Target, a DUF4440 domain-containing protein from Strongyloidea: MSSSEDAKSILKPILDEYSKALDDGDCDKAAEFYHPDSVLITTGRRCVYGRDEIKKELMEFDEIMGKTTTELSEEHYRMTGDYVIFSADFETTTENVGVIRGAFTQIWKKFGEKYLIIHDMF

Starting minibinder, 90 residues: SVAMGRLRELKDQAVGIMTNDDATEDDFDDLRDDLKEFFGLFSKEEALALIKQLMQMIKDEIDNHPDLPWNAENIYMVIRIIHRIKKEIE

Backbone model:
Amino acid sequence: MSSSEDAKSILKPILDEYSKALDDGDCDKAAEFYHPDSVLITTGRRCVYGRDEIKKELMEFDEIMGKTTTELSEEHYRMTGDYVIFSADFETTTENVGVIRGAFTQIWKKFGEKYLIIHDMF
Amino acid sequence: SVAMGRLRELKDQAVGIMTNDDATEDDFDDLRDDLKEFFGLFSKEEALALIKQLMQMIKDEIDNHPDLPWNAENIYMVIRIIHRIKKEIE
Repeated sequence: MSSSEDAKSILKPILDEYSKALDDGDCDKAAEFYHPDSVLITTGRRCVYGRDEIKKELMEFDEIMGKTTTELSEEHYRMTGDYVIFSADFETTTENVGVIRGAFTQIWKKFGEKYLIIHDMF
Repeated sequence: SVAMGRLRELKDQAVGIMTNDDATEDDFDDLRDDLKEFFGLFSKEEALALIKQLMQMIKDEIDNHPDLPWNAENIYMVIRIIHRIKKEIE
């Protein structure tokens, strides 16, 4: 099994849980996937440090955009040691703004038996 | 009307930012200042109605022009500006 196939088999179930929490607007649950010291970077604009501040960003996003449904494409998984690097294109249908599109990269790291986001960039 | 003409200009300014990867902090600041100035001309109820109309105009633009180079972060930042102004008025 290739390193990419191994990475996907590990991370995809976790990504699905995280994505469902986001789509449901369950920001408490979504924030639990972020490491306490993680960062959310919006390329060229902002850097949000820490799980608590990231949760506030998720809550504001949910309030502003309303109910969302996100489809991913061009999914790429890479694994090195305890890290899984995931990138994809997104198409998010939002209740309030219509359809938004872009790309993102996340770095997940294994801590004990579970993976947490340490770096989220879009 | 004159008010509706100005609202369309502000929508165009917002769309300009949302489709420009190179938009600067000044562009966002100018939009925020221009929106605050415009909505400040109206009563609370009138301003909230115009904000709702602006949001619909933006949504229509995104829906009707998928070929434009929409920048997702810039969309979010513009909508966040509008949302925060709305909260100040409420």

The site combined an acidic helical stretch of the target (E57, E60, E63), hydrophobic residues alongside it (F61, I64, M65), a strand carrying T42, R45 and R46, and a loop and strand around V97 to I100. The binder met it mainly through helix 4. Every structure and binding effect described here was computed, not measured. Each mutant was built on the best design so far, called the working design, and compared with it.

## Mutant 1: R80Y, R84Q

Both arginines sat on binder helix 4. R80 formed a salt bridge with target E57 and lay against E60 and I64, close to the like-charged R46, while binder R84 paired with target E60. Predicted affinity after R80Y and R84Q was greatly reduced. No reliable pose emerged, so blaming the removal of two positive charges facing the acidic helix is only an inference.

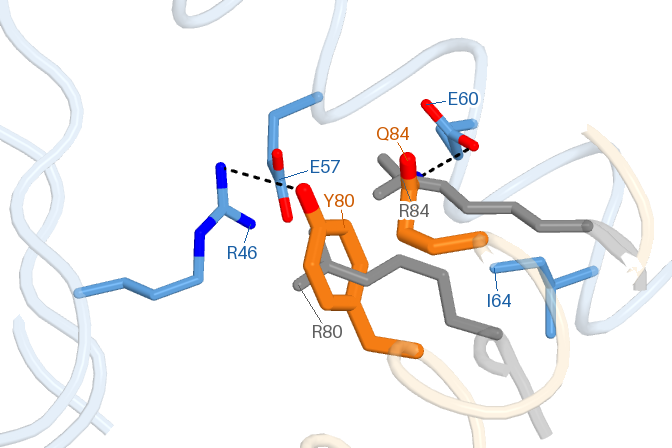
R80Y and R84Q, with old side chains gray, new ones orange, and target R46, E57, E60 and I64 blue. The close-ups each come from a single predicted structure, whose polar contacts are dashed; a bond that most other predictions lack is treated as absent in the text.

## Mutant 2: Y76H

Binder Y76, on helix 4, rested against target F61, I64 and M65. Against the working design, Y76H was predicted to be far worse. Histidine kept those partners, while binder R80 lost target I64 and the binder's D21 backbone gained a hydrogen bond to target R45. A smaller, more polar ring probably suited this hydrophobic patch less well.

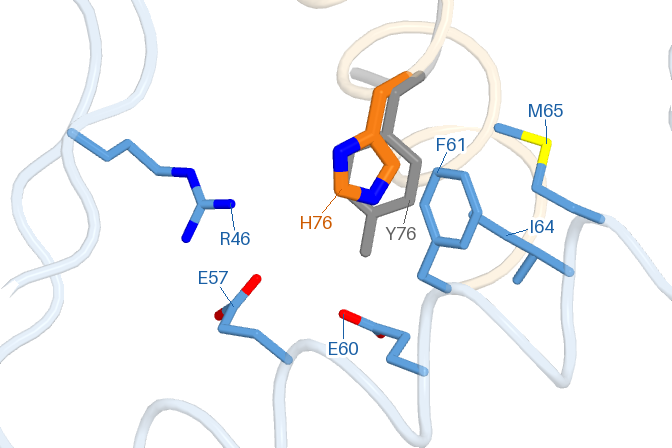
Y76H with target R46, E57, E60, F61, I64 and M65.

## Mutant 3: I62T

Binder I62, on helix 3, only grazed target V97 and V99. Honestly, I62T looked like a wash in the prediction. Threonine hydrogen-bonded to the target's V97 backbone, perhaps gaining just enough to pay for taking a hydroxyl out of water. It was not kept.

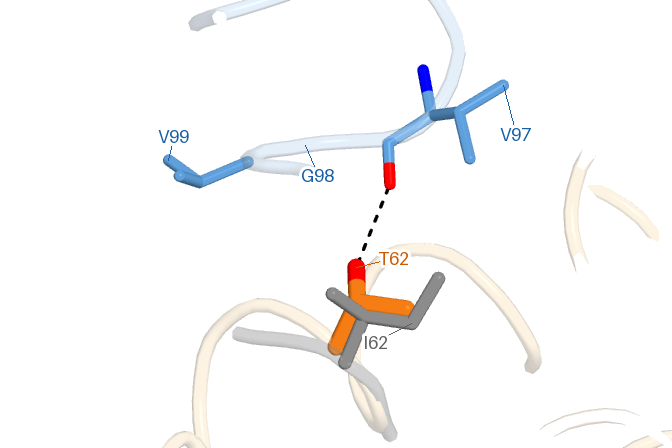
I62T beside target V97, G98 and V99.

## Mutant 4: I75M, R80F

On helix 4, binder I75 leaned on target I100, and binder R80 bridged to target E57. With I75M and R80F, the modelled interaction was greatly weakened. Methionine still met I100, but phenylalanine lay against target R46 and E60 without a salt bridge. Binder E73 and N74 also lost their polar links to target T42, R45 and R46. These losses plausibly did the damage, though neither substitution was isolated.

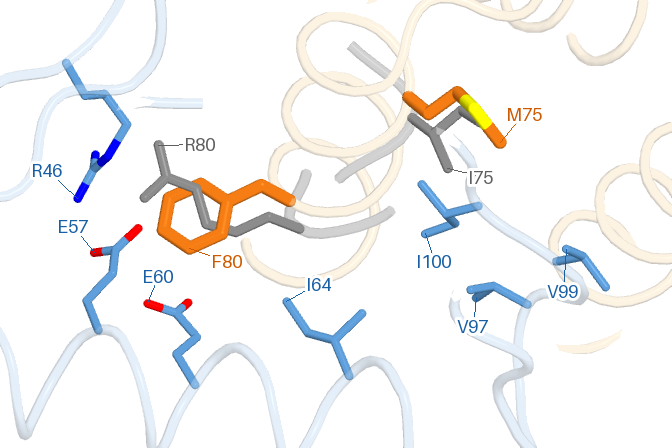
R80F and I75M with target R46, E57, E60, I64, V97, V99 and I100.

## Mutant 5: R84Q, K87A

Near the end of helix 4, binder R84 paired with target E60, and binder K87 just reached target E63. The R84Q, K87A mutant was predicted to be a much weaker binder than the working design. Glutamine hardly met E60, and alanine made no lasting contact. Positive charge opposite these glutamates seemed to matter, even with binder R80 intact.

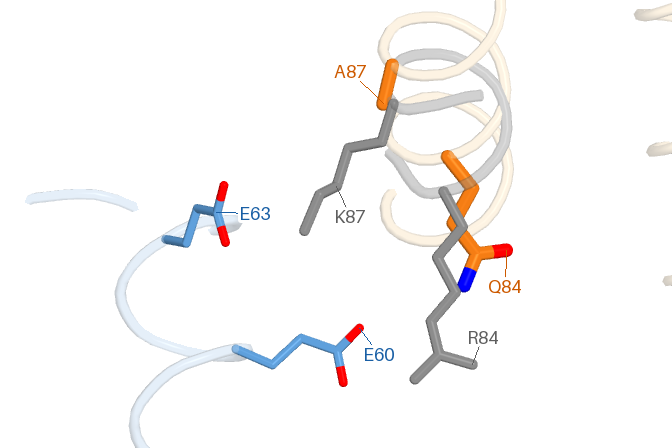
R84Q and K87A opposite target E60 and E63.

## Mutant 6: E73A, R80I

Binder E73, on helix 4, hydrogen-bonded to target T42, contacted R45 and paired with R46; binder R80 paired with target E57. Predicted affinity after E73A and R80I was essentially unchanged. Both new side chains only skimmed the target, but binder D63 gained a hydrogen bond to the target's V99 backbone, and binder Y76 gained one to target E57. A benefit from one substitution may have masked a cost from the other. The starting sequence remained the working design.

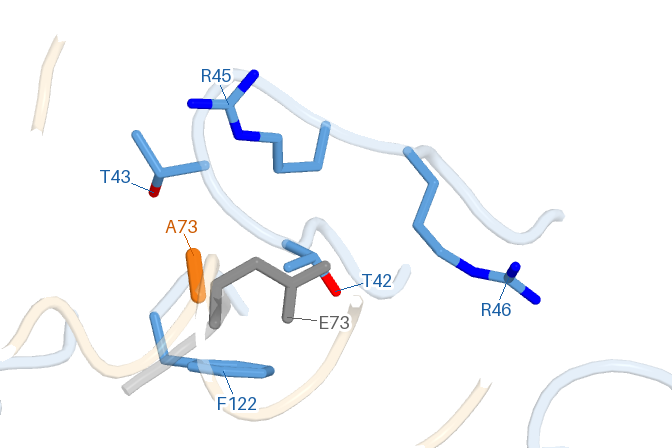
E73A with target T42, T43, R45, R46 and F122.

## Mutant 7: E73P

Here binder E73, with its links to target T42, R45 and R46, was replaced alone. Against the working design, E73P was computed to be far better, and it was carried forward.

Proline itself made only glancing contacts. Binder D63 and Y76 again gained hydrogen bonds to target V99 and E57, and the tyrosine traded target I64 and M65 for F122. Since alanine had accompanied the same new bonds, removing the glutamate probably let the binder settle differently. Proline may also have steadied the start of helix 4.

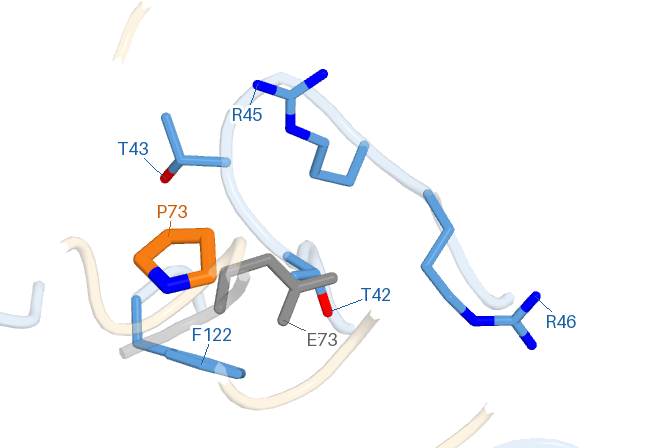
E73P with target T42, T43, R45, R46 and F122.

## Mutant 8: N64D

Binder N64, on helix 3, had no persistent target partner. Honestly, the modelled N64D mutant looked no different, and it was set aside. Aspartate also stayed off the target, which likely explains the indifference, although binder A72 picked up target F90.

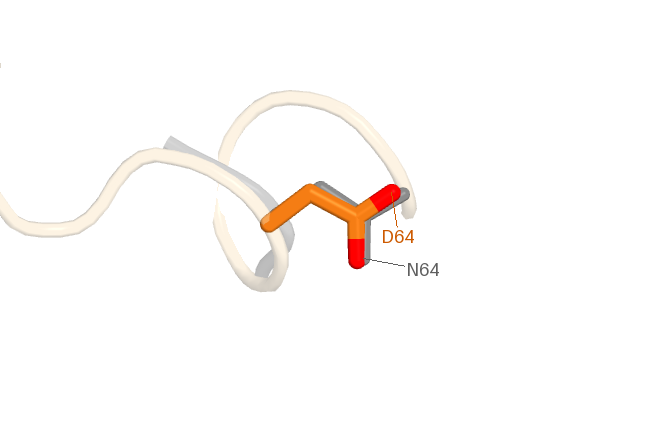
N64D, with no target residue near enough to draw.

## Mutant 9: E25D, A72L

Binder E25, on helix 2, brushed target R45, while binder A72, on helix 4, sat loosely over target F90, I100, R101, G102 and F122. With E25D and A72L, the predicted interaction was weakened. Aspartate changed little. Leucine pressed against target F90, I100 and F122, but binder I75 lost its hold on I100. The leucine may have crowded its neighbour, though E25D could have contributed.

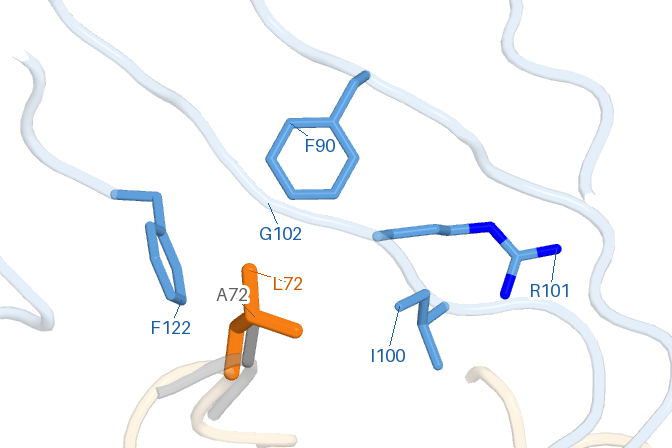
A72L among target F90, I100, R101, G102 and F122.

## Mutant 10: D63N, A72P

Binder D63, on helix 3, lay against target G98 and bonded to the V99 backbone; binder A72 lightly touched the patch around target F90. Against the working design, D63N with A72P was predicted to be equivalent. Asparagine lost G98 but kept the hydrogen bond, which apparently needed no charge. Proline settled onto target F90 and I100 without a net gain for the pair.

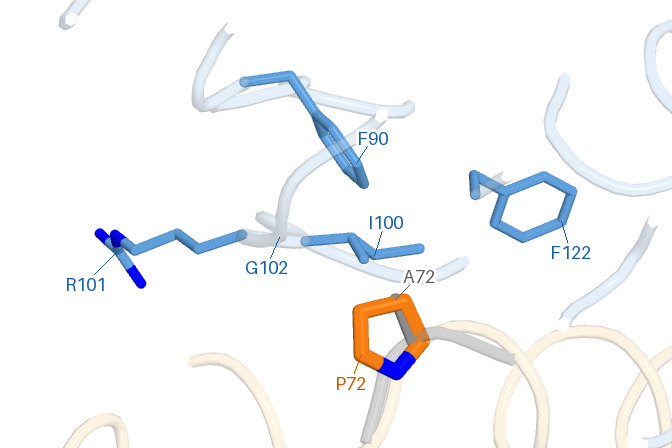
A72P with target F90, I100, R101, G102 and F122.

## Mutant 11: A72P, E88A

Binder A72 was still loosely seated near target F90, and binder E88, late in helix 4, had no regular partner. The A72P, E88A mutant looked like another wash in the model. Proline again met target F90 and I100, and the new alanine stayed clear, suggesting neither position was limiting.

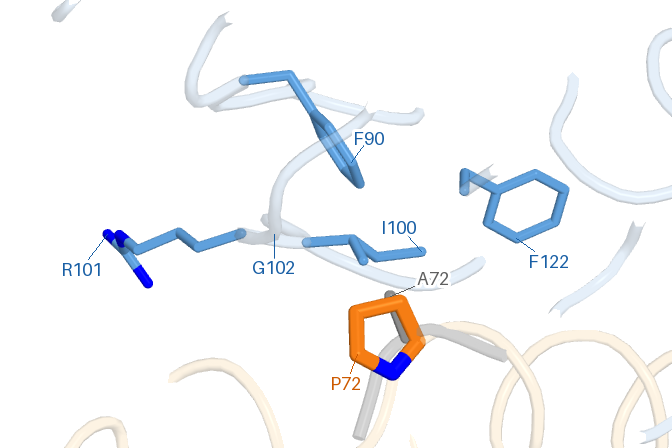
A72P facing target F90, I100, R101, G102 and F122.

## Mutant 12: F28Y, R80K

Binder F28, on helix 2, rested on target R45. Binder R80 by now paired with target E60 and lay against R46 and I64. With F28Y and R80K, the computed interaction was sharply weakened. Lysine found a salt bridge to target E57, but tyrosine scarcely reached R45. Binder M77 lost target T42 and R45, and binder Y76 lost target F122. Preserving charge was not enough here, possibly because packing on the strands had loosened. Either substitution could have been responsible.

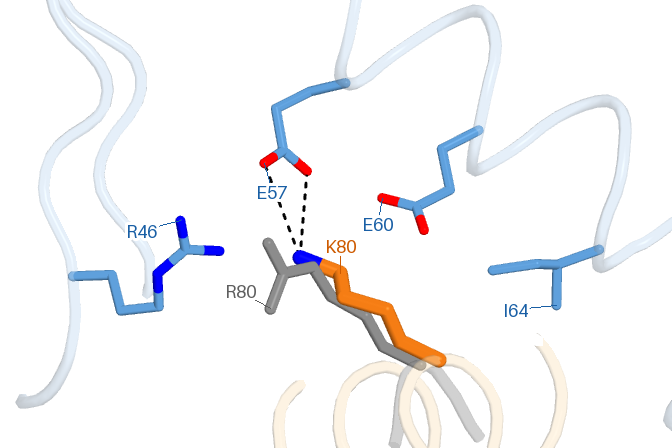
R80K with target R46, E57, E60 and I64.

## Mutant 13: A72K, R80E

Binder A72 bordered target F90 and I100, and binder R80 bridged to target E60. Predicted affinity after A72K and R80E fell steeply. The mutant could not be placed with confidence. A carboxylate facing glutamates and a lysine beside hydrophobic residues were both plausible liabilities.

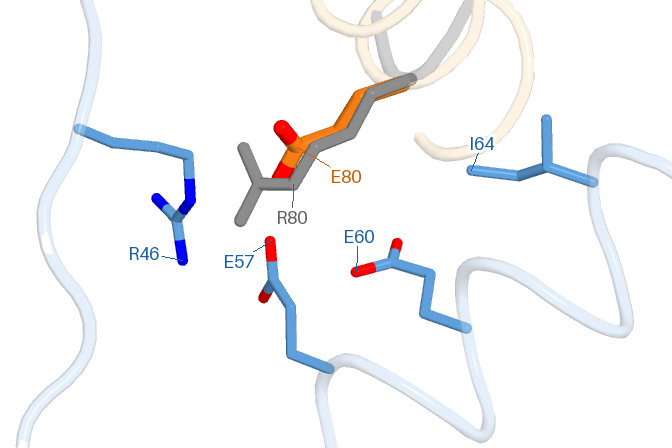
R80E laid onto the earlier design's pose, with target R46, E57, E60 and I64.

## Mutant 14: N64D, I79A

Binder N64 lay off the interface, while binder I79, on helix 4, contacted target I64 and V97. Against the working design, N64D with I79A was predicted to be better, and both were carried forward alongside E73P.

Aspartate stayed clear and alanine barely reached the old partners, but binder I62, A72 and Y76 gained packing with target V97, F90 and M65 respectively. N64D alone had been neutral, which pointed to I79A, at least in this pairing. Removing the branched isoleucine may have let its neighbours seat better.

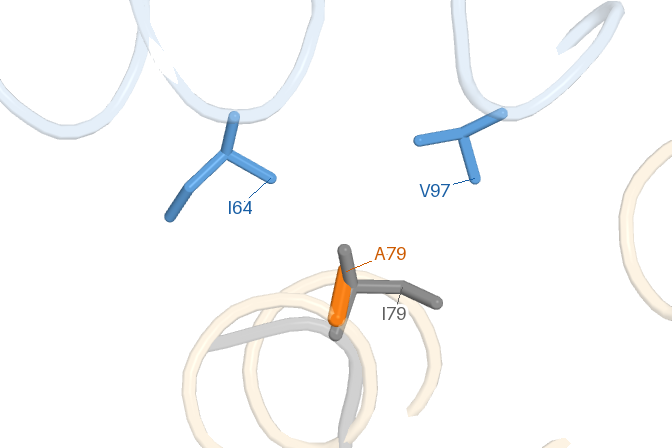
I79A beside target I64 and V97.

## Mutant 15: D63E, A79L

Binder D63 engaged target G98 and the V99 backbone, and binder A79 skimmed target I64 and V97. Honestly, D63E with A79L looked like a predicted tie. Glutamate lost the backbone bond. Leucine reached target I64, M65 and V97, while binder I62, Y76 and R80 gave up contacts with that same trio. Packing seemed merely redistributed, so small size was not the only workable answer at binder position 79.

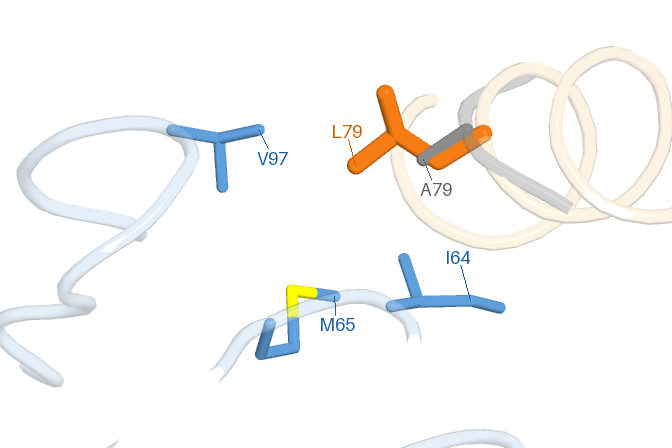
A79L with target I64, M65 and V97.

## Mutant 16: D63N

Binder D63, the partner of target G98 and V99, was now changed alone. In the D63N mutant, the modelled interaction was preserved. Asparagine kept the V99 bond, and binder K59 bonded to the target's E95 backbone. Again the charge appeared dispensable.

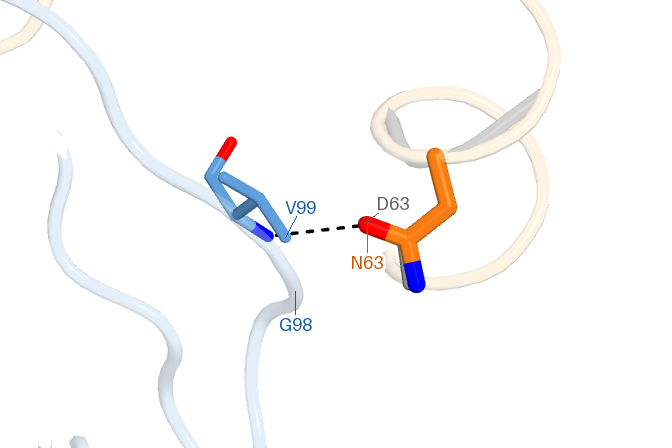
D63N beside target G98 and V99.

## Mutant 17: A72P

Binder A72 now rested on target F90. The A72P mutant was no different from the working design in predicted binding. Proline added target I100 while binder M77 lost target T42, perhaps an even trade.

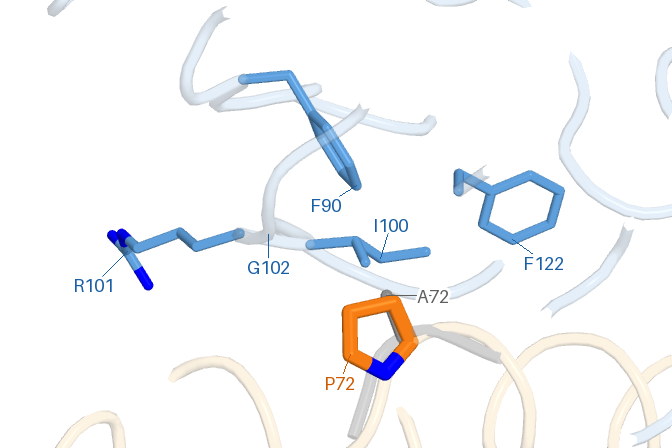
A72P near target F90, I100, R101, G102 and F122.

## Mutant 18: F28H, D63E

Binder F28 covered target R45, and binder D63 held target G98 and V99. Predicted affinity after F28H and D63E was greatly reduced. Histidine swapped packing on R45 for a hydrogen bond, and glutamate lost the V99 bond. As in the mutant containing F28Y, binder Y76 and M77 lost target F122 and T42. D63E had been tolerated alongside A79L, so the more polar ring was the likelier cause, though it was never tested alone.

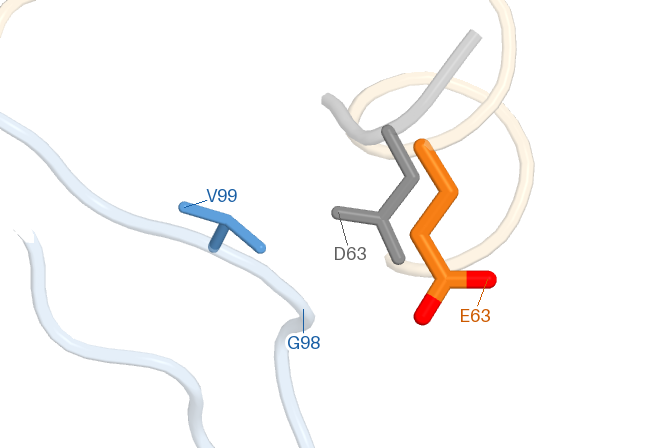
D63E beside target G98 and V99.

## Mutant 19: Q56D

Binder Q56, on helix 3, made no sustained target contact. Against the working design, Q56D was computed to be equivalent. Aspartate made none either, so the position probably mattered little to the interface.

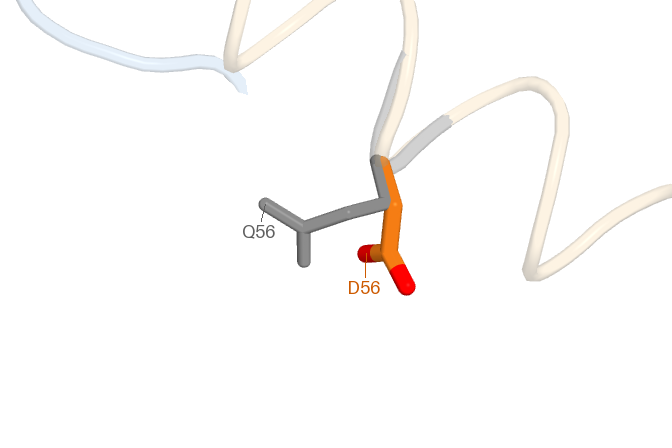
Q56D, with no target residue near enough to draw.

## The resulting design

The best design carried E73P, N64D and I79A and was predicted to bind far better than the start, with a confidently modelled interface.

Its sequence: SVAMGRLRELKDQAVGIMTNDDATEDDFDDLRDDLKEFFGLFSKEEALALIKQLMQMIKDEIDDHPDLPWNAPNIYMVARIIHRIKKEIE

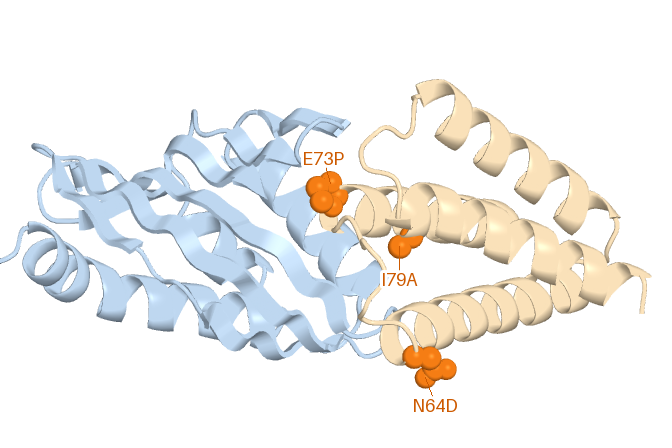
The whole final complex, target pale blue and binder pale orange, with side chains that differ from the start as orange spheres.

## What this target wants

The predictions favored a binder whose helix 4 offered positive charge to the target's acidic helix. Binder R80 and R84 paired with target E60, and binder K87 with target E63, supported by binder H83. Every mutant replacing either arginine fared far worse except R80I with E73A, although all were double substitutions.

They also favored tyrosine at binder position 76, bonding to target E57 and lying against F61, M65 and F122. Less certainly, they preferred a nonpolar ring at binder position 28 over target R45, which binder N74, M77 and the D21 and A23 backbone also held. Binder I75 supplied hydrophobic contact with target I100, and either aspartate or asparagine at binder position 63 reached the target's V99 backbone.

Elsewhere on the binder, the predictions favored proline over glutamate at 73, alanine over isoleucine at 79, and a compact alanine or proline at 72. They argued against histidine at 76 and, from paired substitutions, against leucine or lysine at 72, polar rings at 28 and negative charge at 80. Extra contacts at a single position were a poor guide: both predicted improvements gave up direct contacts while other residues gained them.